Scientist: Which surface of the target does the binder cover?

Colleague: The target is NrdH-redoxin from Devosia, a small protein. The binder, a nanobody, lies across the end of a helix, the loop that follows it, and part of the C-terminal tail. That patch mixes greasy side chains, both kinds of charge and exposed backbone. Everything we discuss, poses and rankings alike, is computed; no assay stands behind it, and whether any design really binds is unknown.

Scientist: Here are the sequences. Residues are numbered sequentially along each chain.

Target: MQTSSSTTIEIYTTPTCPDCRQLKAWFDQLGIPFEEHDLARPGVAEQAKARTGVRVAPITVVGTKVYYGTHDTQRARLRQDWPGLFGSGR

Starting nanobody: QVQLAESGGGLVQPGGSLRLSCSASGGNFDYYAMGWYRQAPGKQRELVASIGTKKYGLTNYADSVKGRFTISRDNVEKRVYLEMNNLKPEDTAVYYCNARFLGVDYWGQGTQVTVSS

Predicted complex (target, then binder):
């Protein structure tokens, strides 16, 4: 839904992706809303490749930035780039 | 903004059970990730269990409580629960309700749980 930056956080996933499950759990644990796109649906993998240059889940998009690779790699990059949302709290 | 109030703490014998309740008011409960943390004297506050937002509701547990504790949320009554079974003396602590939205934490005042014979 609406965020302070009006930027939507999106993730491209597949149903059997362990790294996708880890990332979604992490976003959910932080109270961060996200939109999910299922790469197994017709046309979605093509859309993901056209938009991001990759088609292998998980793919996270925050604003204009694209993150891919394992959940550990993406978490590290997301914390670095968006410390207010993904950094440790208090 | 959000206000959290815990209840259900008390004194219980080892092997016993307790159910903690946390009521949330203010803000939009559906969007909060909820959790229970605990702090024993002289120790740092630690996560016990968390449950994600209404939409996903994904749970996570500290290793020390897996299989014994269960977190749940009631989105109609805007409450979160921690069902604690097979309690041990090392579970003795003040238990705090937590709400998280967009990476920001909100805390209740805590409820004491004491496990002693």
């Amino acid at each position: 839904m609406q965020t302070s930056s009006s930027t939507t956080i999106e993730i491209y996933t597949t149903p059997t992706c362990p790294d996708c499950r880890q990332l979604k759990a992490w976003f959910d644990q932080l109270g961060i809303p996200f939109e999910e796109h299922d790469l197994a649906r017709p046309g979605v993998a093509e859309q993901a490749k056209a938009r991001t240059g990759v088609r292998v889940a998980p793919i996270t998009v925050v604003g204009t930035k694209v993150y891919y690779g394992t959940h550990d790699t993406q978490r590290a990059r997301l914390r670095q780039d968006w410390p207010g949302l993904f950094g440790s709290g208090r | 903004q959000v206000q959290l109030a815990e209840s259900g703490g008390g004194l219980v014998q080892p092997g016993g059970s307790l159910r903690l309740s946390c009521s949330a008011s203010g803000g939009n409960f559906d969007y909060y990730a909820m959790g229970w943390y605990r702090q024993a004297p002289g120790k740092q506050r630690e996560l016990v269990a968390s449950i994600g937002t209404k939409k996903y509701g994904l749970t996570n547990y500290a290793d020390s409580v897996k299989g014994r504790f269960t977190i749940s949320r009631d989105n109609v009554e805007k409450r979160v629960y921690l069902e604690m079974n097979n309690l041990k003396p090392e579970d003795t602590a003040v238990y705090y309700c937590n709400a998280r939205f967009l990476g920001v934490d909100y805390w209740g005042q805590g409820t004491q749980v004491t496990v002693s014979s």

What holds the starting complex together in the model?

Colleague: Mostly CDR2 and CDR3. In CDR2, binder T53, G57 and L58 hydrogen-bond to target D28, while Y56 packs on D28 and F34 and its side chain hydrogen-bonds to the backbone of F34. L58 also packs on K24, A25 and D28. In CDR3, R100 packs on L30, L102 packs on L85, and the backbones of L102 and G103 pair with those of G31 and L30. From CDR1, A33 packs on Q29.

Scientist: Take S50P/R100G, one substitution in CDR2 and one in CDR3. Could it boost the binder's affinity for the target?

Colleague: No, it is predicted to reduce binding. S50 has only a marginal contact with target Q29, but R100 packs on L30, and glycine has no side chain to do that. The model gives no reliable pose for the mutant, so its new contacts can't be read, and the two effects can't be separated. The start remains the best design so far.

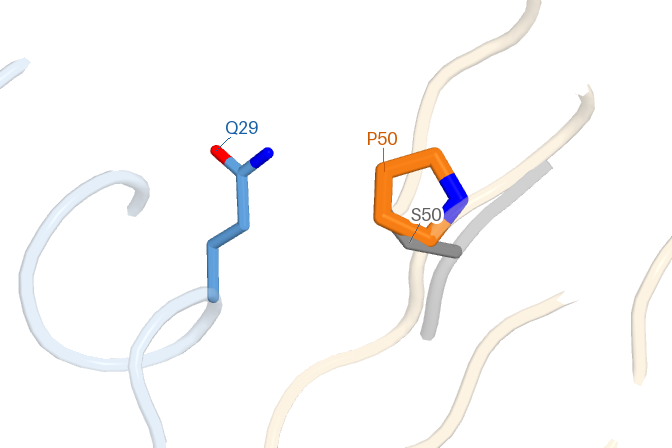
S50P in close-up, laid onto the earlier design's pose, with the old side chain gray, the new one orange and target residue Q29 blue. Here and below, any dashes link polar atoms that lie close in one sampled model; a bond that most other predictions lack is treated as absent in the text.

Scientist: Next is Y56M in CDR2, at the tyrosine that touches D28 and F34. How does it change binding to the target?

Colleague: It is predicted to erode binding. Methionine is greasy and flexible, but it can't replace the tyrosine's side-chain hydrogen bond to the backbone of F34. That loss probably matters, though the mutant's own pose is too uncertain to confirm it. Y56 stays.

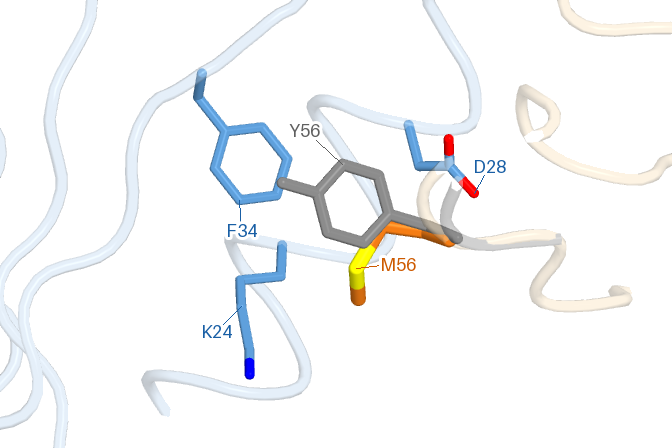
Y56M in close-up, laid onto the earlier design's pose, near target residues K24, D28 and F34.

Scientist: Y56R/L102Y changes the same CDR2 position and a CDR3 leucine that packs on L85. Is its binding stronger or weaker?

Colleague: Weaker, by prediction. Arginine swaps an aromatic ring for a positive charge, and tyrosine puts a polar hydroxyl where leucine was purely greasy. Either could hurt, but the mutant has no dependable pose and the pair can't be split. Neither substitution is kept.

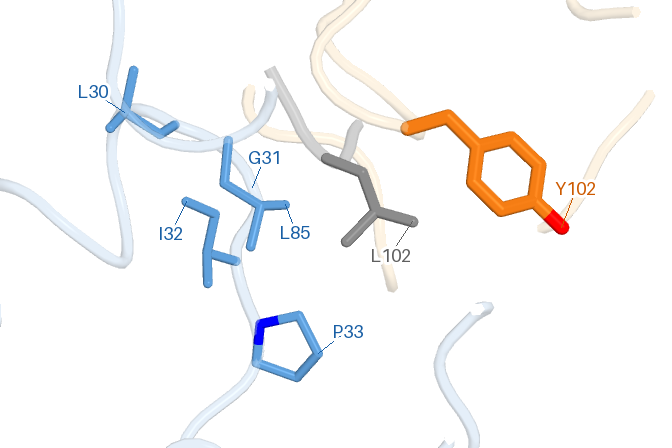
L102Y in close-up, laid onto the earlier design's pose, near target residues L30, G31, I32, P33 and L85.

Scientist: Now A33S, in CDR1, where the alanine packs on Q29. Which binds more tightly, this mutant or the best design so far?

Colleague: Neither; they look equivalent in the predictions. S33 still packs on Q29, and its side chain adds a hydrogen bond to that residue's backbone. The extra bond brings no visible gain, perhaps because a polar serine also gives up water to make it. A33 stays.

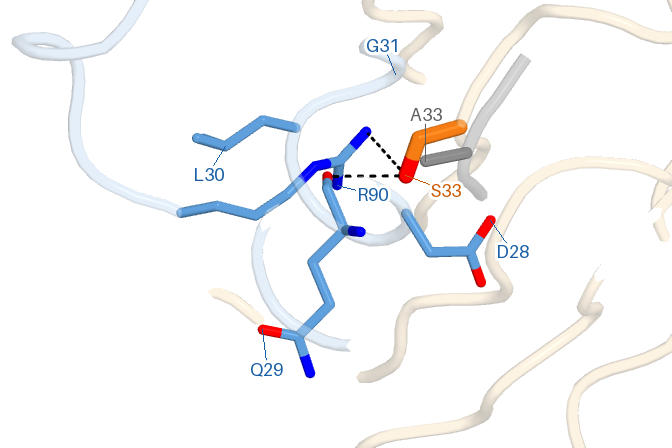
A33S in close-up, with target residues D28, Q29, L30, G31 and R90.

Scientist: V104E/D105N sits at the far end of CDR3. V104 has no steady target contact, and D105 only brushes G89 and R90. If built, would it beat the best design so far?

Colleague: Probably not; it is expected to fall short. The mutant moves a negative charge from position 105 to 104, so the aspartate near the positive R90 is gone. Still, the starting contacts are so slight that they don't really explain the drop, and the new pose can't be trusted. Both original residues remain.

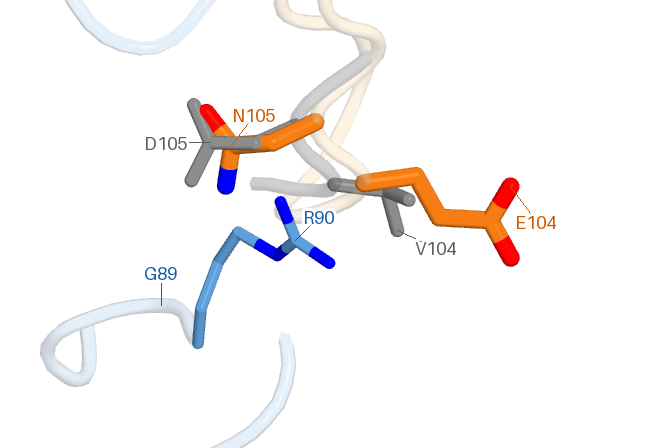
D105N and V104E in close-up, laid onto the earlier design's pose, near target residues G89 and R90.

Scientist: Y31N/L102W pairs a CDR1 residue that lightly touches target G31 with the CDR3 leucine on L85. Could it improve affinity?

Colleague: Yes, it is predicted to boost binding. W102 keeps the backbone pairing with G31 and packs on I9, I32 and P33 as well as L85. A large aromatic side chain plausibly suits this greasy area. N31 touches G31 as lightly as Y31 did, so the contacts point to the tryptophan, though no mutant tests it alone. The cost is Y56's hydrogen bond to F34. Both substitutions carry forward.

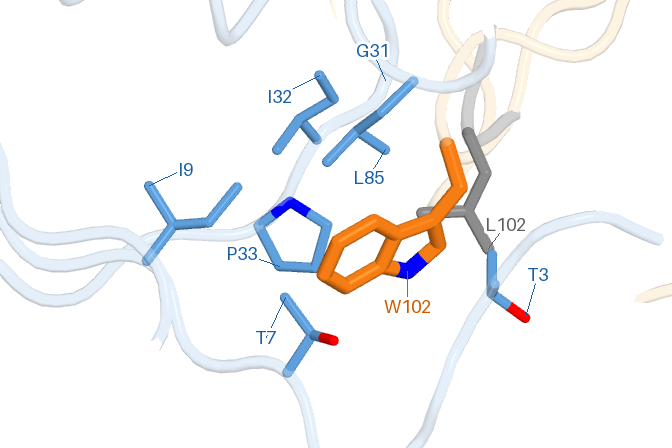
L102W in close-up, with target residues T3, T7, I9, G31, I32, P33 and L85.

Scientist: With those in place, R100I replaces the CDR3 arginine that packs on L30. How does it change binding?

Colleague: It is predicted to boost it. I100 still packs on L30 and now also on R90. The binder's Y37, a framework residue, gains a hydrogen bond to R90, and W102 gains a backbone pairing with L30. Losing a positive charge near the positive R90 probably helps. This is a single substitution, so the gain is its own, and I100 is kept.

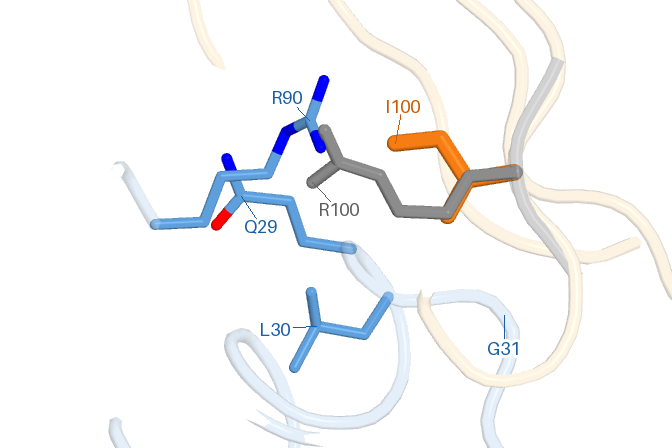
R100I in close-up, with target residues Q29, L30, G31 and R90.

Scientist: Y56W/G103T puts a bigger aromatic on D28 and F34, and a side chain on the CDR3 glycine whose backbone pairs with L30. Stronger or weaker?

Colleague: Weaker, and by a large predicted margin. Both replacements are bulkier, and a crowded interface may not have room for them. The model finds no convincing pose, so which one does the damage stays open. Y56 and G103 are retained.

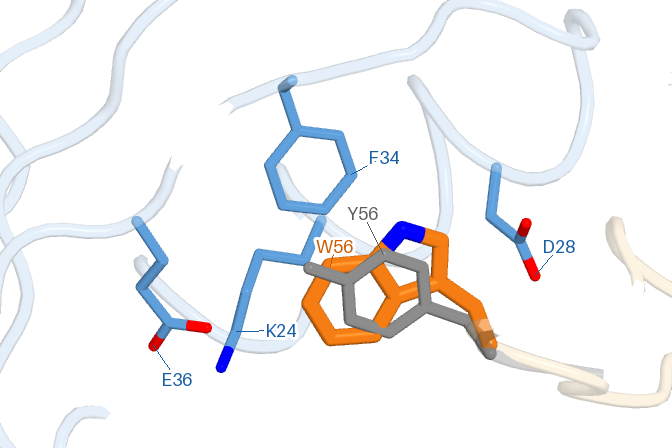
Y56W in close-up, laid onto the earlier design's pose, near target residues K24, D28, F34 and E36.

Scientist: T53I/N98R alters a CDR2 threonine bonded to D28 and a CDR3 asparagine that grazes R90. How does it compare with the best design so far?

Colleague: The best design so far is predicted to bind more tightly. I53 keeps its backbone hydrogen bond to D28 and packs on G31 and P33, but the threonine's side-chain bond to D28 is lost. R98 finds no steady contact, and the R90 contacts of Y37, I100 and D105 disappear, including D105's salt bridge. A second positive charge near R90 may be unwelcome, but the pair is tested together. Neither is adopted.

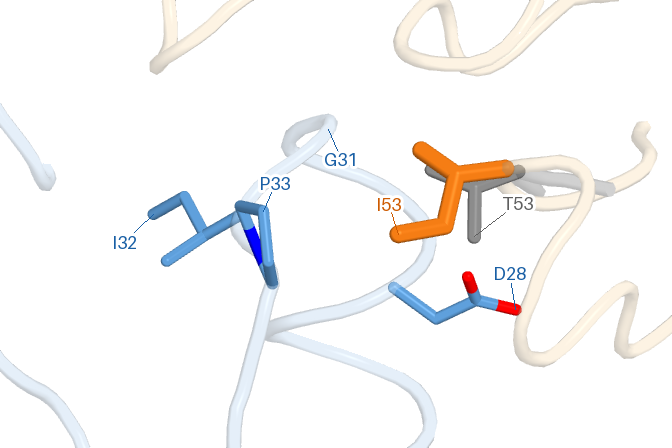
T53I in close-up, with target residues D28, G31, I32 and P33.

Scientist: N98R/I100E brings that arginine back, now with a glutamate in place of the isoleucine on L30 and R90. Would it beat the best design so far?

Colleague: Probably not; it is expected to fall far short. Glutamate could in principle attract R90, but it puts a charge against greasy L30. That is a likely problem, yet the mutant's pose is unreliable and R98 may contribute. I100 and N98 stay.

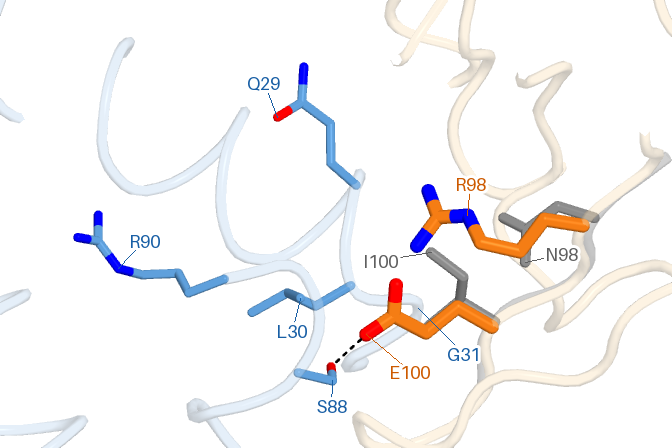
I100E and N98R in close-up, with target residues Q29, L30, G31, S88 and R90.

Scientist: A33M/G103K enlarges the small CDR1 residue on Q29 and the CDR3 glycine beside L30. Could it raise affinity?

Colleague: No, the model predicts a severe loss of binding. Two tiny residues become long ones, one of them charged, at spots that seem to be close-fitting. No credible pose emerges, so the blame can't be divided. Both small residues are kept.

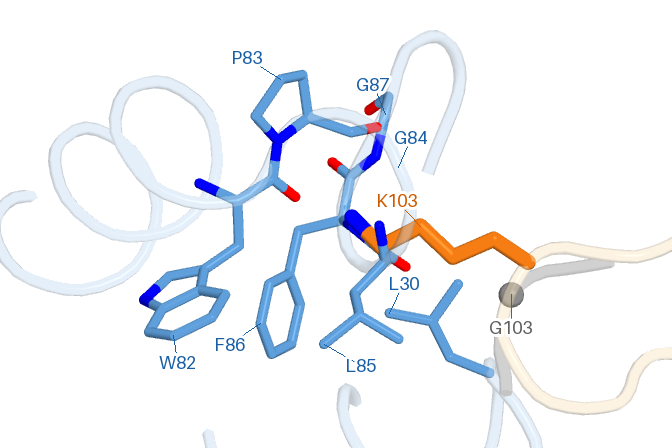
G103K in close-up, laid onto the earlier design's pose, near target residues L30, W82, P83, G84, L85, F86 and G87.

Scientist: I100F/D105S tries an aromatic on L30 and R90, and removes the aspartate that forms a salt bridge with R90. What does it do to binding?

Colleague: It is predicted to weaken it. F100 holds on to L30 and R90 and adds S88, and S50 gains a hydrogen bond to Q29. Against that, uncharged S105 can't form the salt bridge, which is the clearest loss. The phenylalanine looks comfortable but isn't tested alone. I100 and D105 remain.

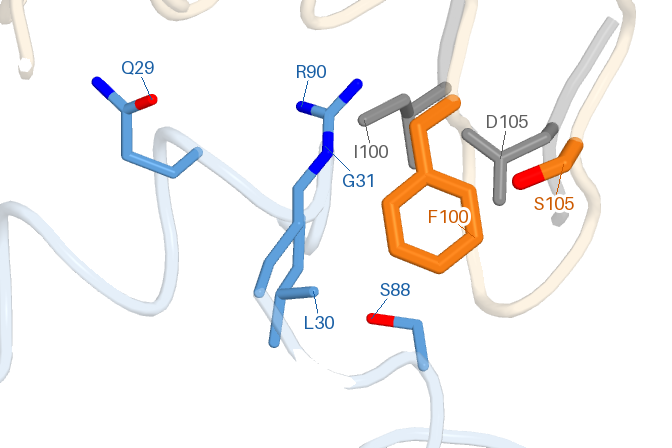
I100F and D105S in close-up, with target residues Q29, L30, G31, S88 and R90.

Scientist: G52S/Y56M is all in CDR2: a glycine that skims D28, and the tyrosine packed on D28 and F34. Is binding stronger or weaker?

Colleague: Stronger, by prediction. S52 hydrogen-bonds to D28 and packs on D28 and Q29. M56 packs on K24, A25 and D28, with a backbone hydrogen bond to D28. T53 now packs on D28 and K55 on F34, while L58 loses its backbone bond to D28. Y56M fell short in the starting design, but there Y56 had a hydrogen bond to F34 that has since gone. That difference, the new serine, or both could explain the change. Both substitutions carry forward.

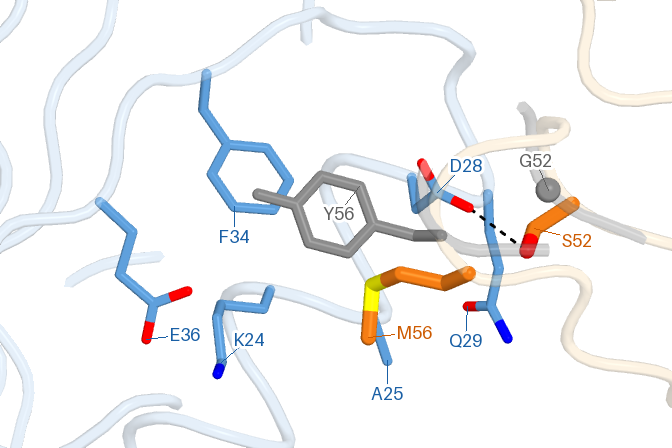
Y56M and G52S in close-up, with target residues K24, A25, D28, Q29, F34 and E36.

Scientist: K55I/L58M touches the lysine on F34 and the leucine on A25, both in CDR2. Which is tighter, the mutant or the best design so far?

Colleague: The best design so far, by a wide predicted margin. Isoleucine is shorter than lysine and uncharged, while methionine is still greasy, only more flexible. Without a dependable pose, the contacts don't settle which change hurts. K55 and L58 are kept.

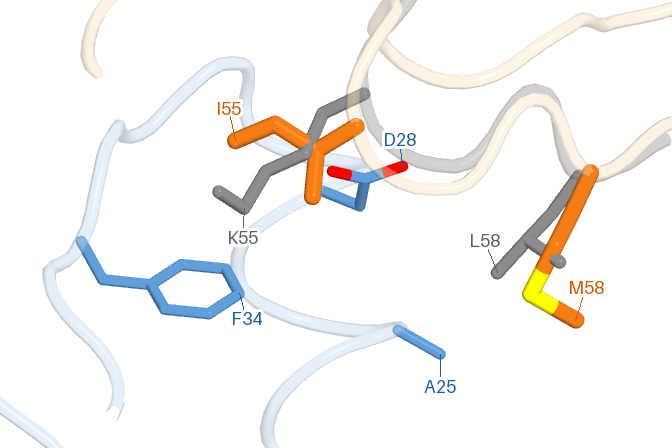
K55I and L58M in close-up, with target residues A25, D28 and F34.

Scientist: K55H/G103P tests a ring at the lysine position and a proline at the glycine that pairs with L30. If built, would it come out ahead?

Colleague: Probably not; it is expected to be much weaker. Proline has no backbone NH to offer a hydrogen bond and is rigid, so it is a poor candidate for a backbone-pairing spot. Histidine may add to the loss, and the model gives no pose that would tell. Neither is taken up.

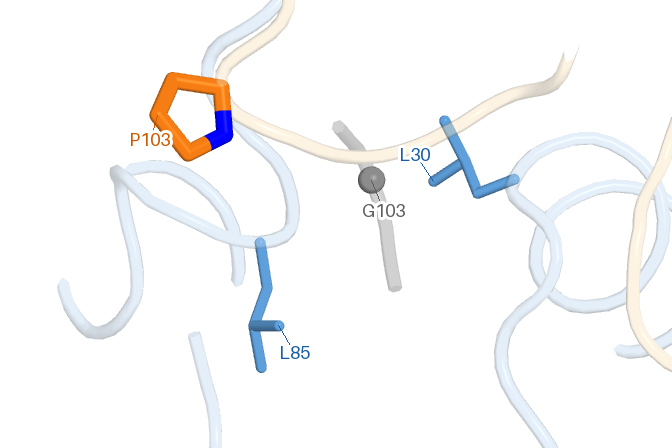
G103P in close-up, laid onto the earlier design's pose, near target residues L30 and L85.

Scientist: M56R alone puts a positive charge where the methionine covers K24, A25 and D28. Could that raise affinity?

Colleague: No, binding is predicted to drop sharply. R56 does gain a salt bridge with D28 and packs on F34, but it also sits near K24, another positive charge. Meanwhile A33 loses its packing on Q29, and S52 loses its hydrogen bond to D28 and its packing on Q29. One new salt bridge apparently doesn't repay that. M56 stays.

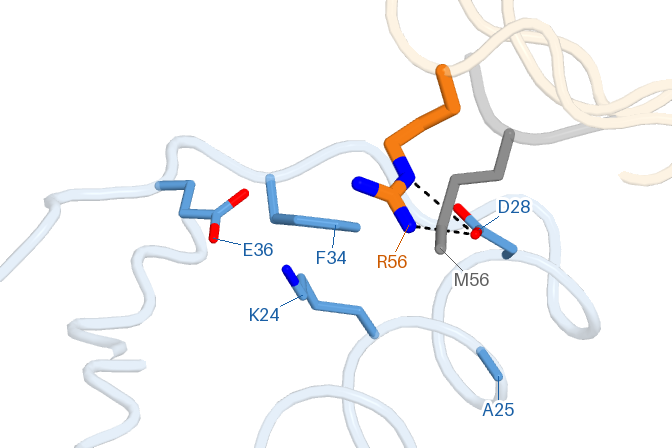
M56R in close-up, with target residues K24, A25, D28, F34 and E36.

Scientist: A33P returns to the CDR1 alanine on Q29. What happens to binding?

Colleague: It is predicted to erode badly. Proline is rigid and may disturb the loop's shape, but the mutant has no trustworthy pose, so that is only an inference. As a lone substitution, it does carry the whole loss. A33 stays.

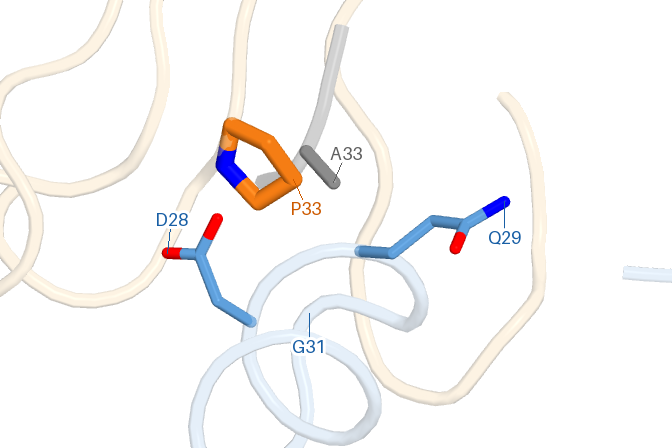
A33P in close-up, with target residues D28, Q29 and G31.

Scientist: G57S/D105L changes a CDR2 glycine that just reaches D28 and the CDR3 aspartate bridged to R90. Stronger or weaker?

Colleague: Weaker, with a large predicted drop. Leucine has no charge to answer R90, so the salt bridge can't form. G57S could matter too, and the uncertain pose leaves its share unknown. Both original residues are retained.

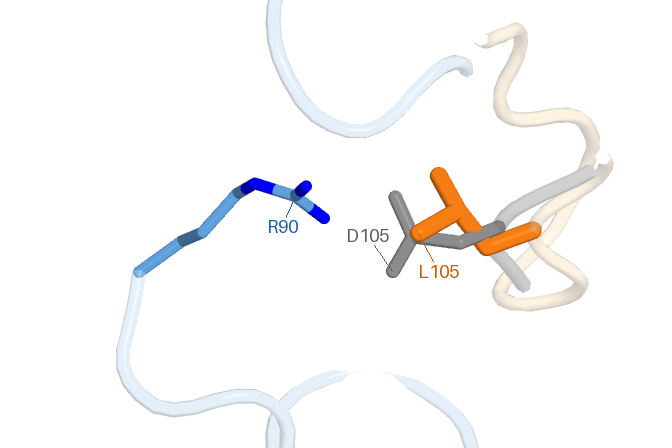
D105L in close-up, laid onto the earlier design's pose, near target residue R90.

Scientist: K55R/M56L changes two CDR2 neighbours: the lysine on F34, and the methionine on K24, A25 and D28. How does it compare with the best design so far?

Colleague: The mutant is predicted to bind more tightly. R55 still packs on F34, and its side chain adds a hydrogen bond to that residue's backbone. L56 keeps its packing on K24 and D28 and its backbone bond to D28, but gives up A25. W102 also picks up S4. The new bond makes arginine the likelier contributor, though the pair isn't separated. Both substitutions are adopted.

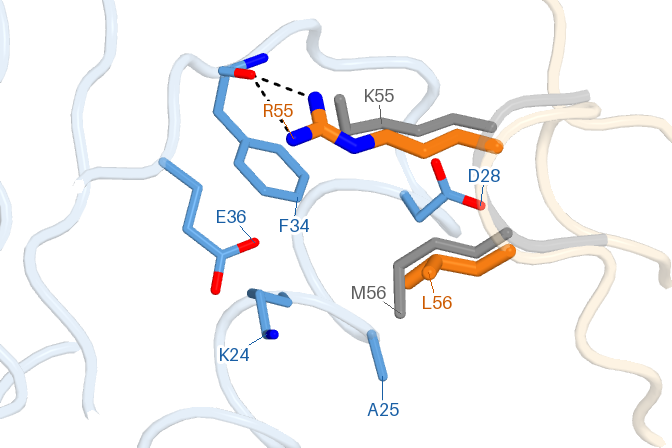
M56L and K55R in close-up, with target residues K24, A25, D28, F34 and E36.

Scientist: So which design is the overall best?

Colleague: This one, with Y31N, G52S, K55R, Y56L, R100I and L102W relative to the start. It is predicted to bind far better than the starting design, and its modelled interface is confident.

Final nanobody: QVQLAESGGGLVQPGGSLRLSCSASGGNFDNYAMGWYRQAPGKQRELVASISTKRLGLTNYADSVKGRFTISRDNVEKRVYLEMNNLKPEDTAVYYCNAIFWGVDYWGQGTQVTVSS

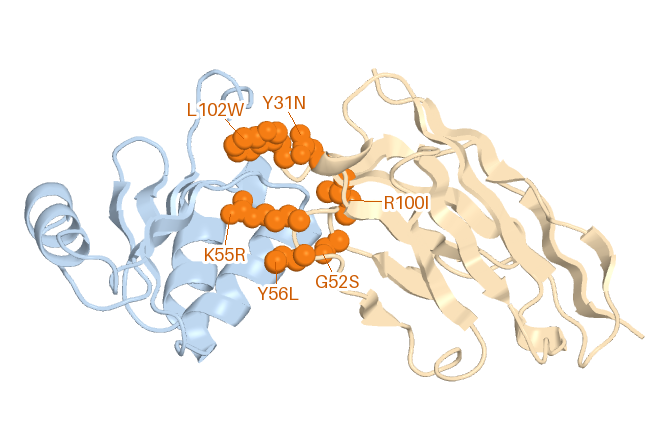
The whole final complex, with the target pale blue, the binder pale orange and the side chains that differ from the start shown as orange spheres.

Scientist: What does this target want from a binder?

Colleague: The predictions favor three things. First, a large aromatic at 102, where tryptophan covers S4, T7, I9, I32, P33 and L85; tyrosine was tried only in a losing pair, so it isn't ruled out. Nearby, 100 wants a greasy side chain on L30 and R90: isoleucine wins alone, while glycine and glutamate appear only in losing pairs. Phenylalanine packs well there, but its one trial also removes D105.

Second, a CDR2 that satisfies D28 and F34. S52 and T53 offer small polar side chains to D28, R55 reaches the backbone of F34, and L58 covers A25. At 56, a greasy leucine or methionine works in the later designs, whereas arginine fails clearly in the predictions even with a salt bridge to D28. Methionine's early failure warns that this position depends on its surroundings.

Third, a negative charge at 105 for R90. Every mutant lacking that aspartate is predicted to do worse, though always alongside another substitution.

Scientist: And what should be avoided?

Colleague: By the same predictions, proline at 33, where alanine or serine serves equally well against Q29. Probably any side chain at 103 too: threonine, lysine and proline all coincide with large losses, though never alone, and glycine keeps its backbone pairing with L30. Extra positive charge near K24 or R90 also looks risky, most clearly at 56 and only tentatively at 98.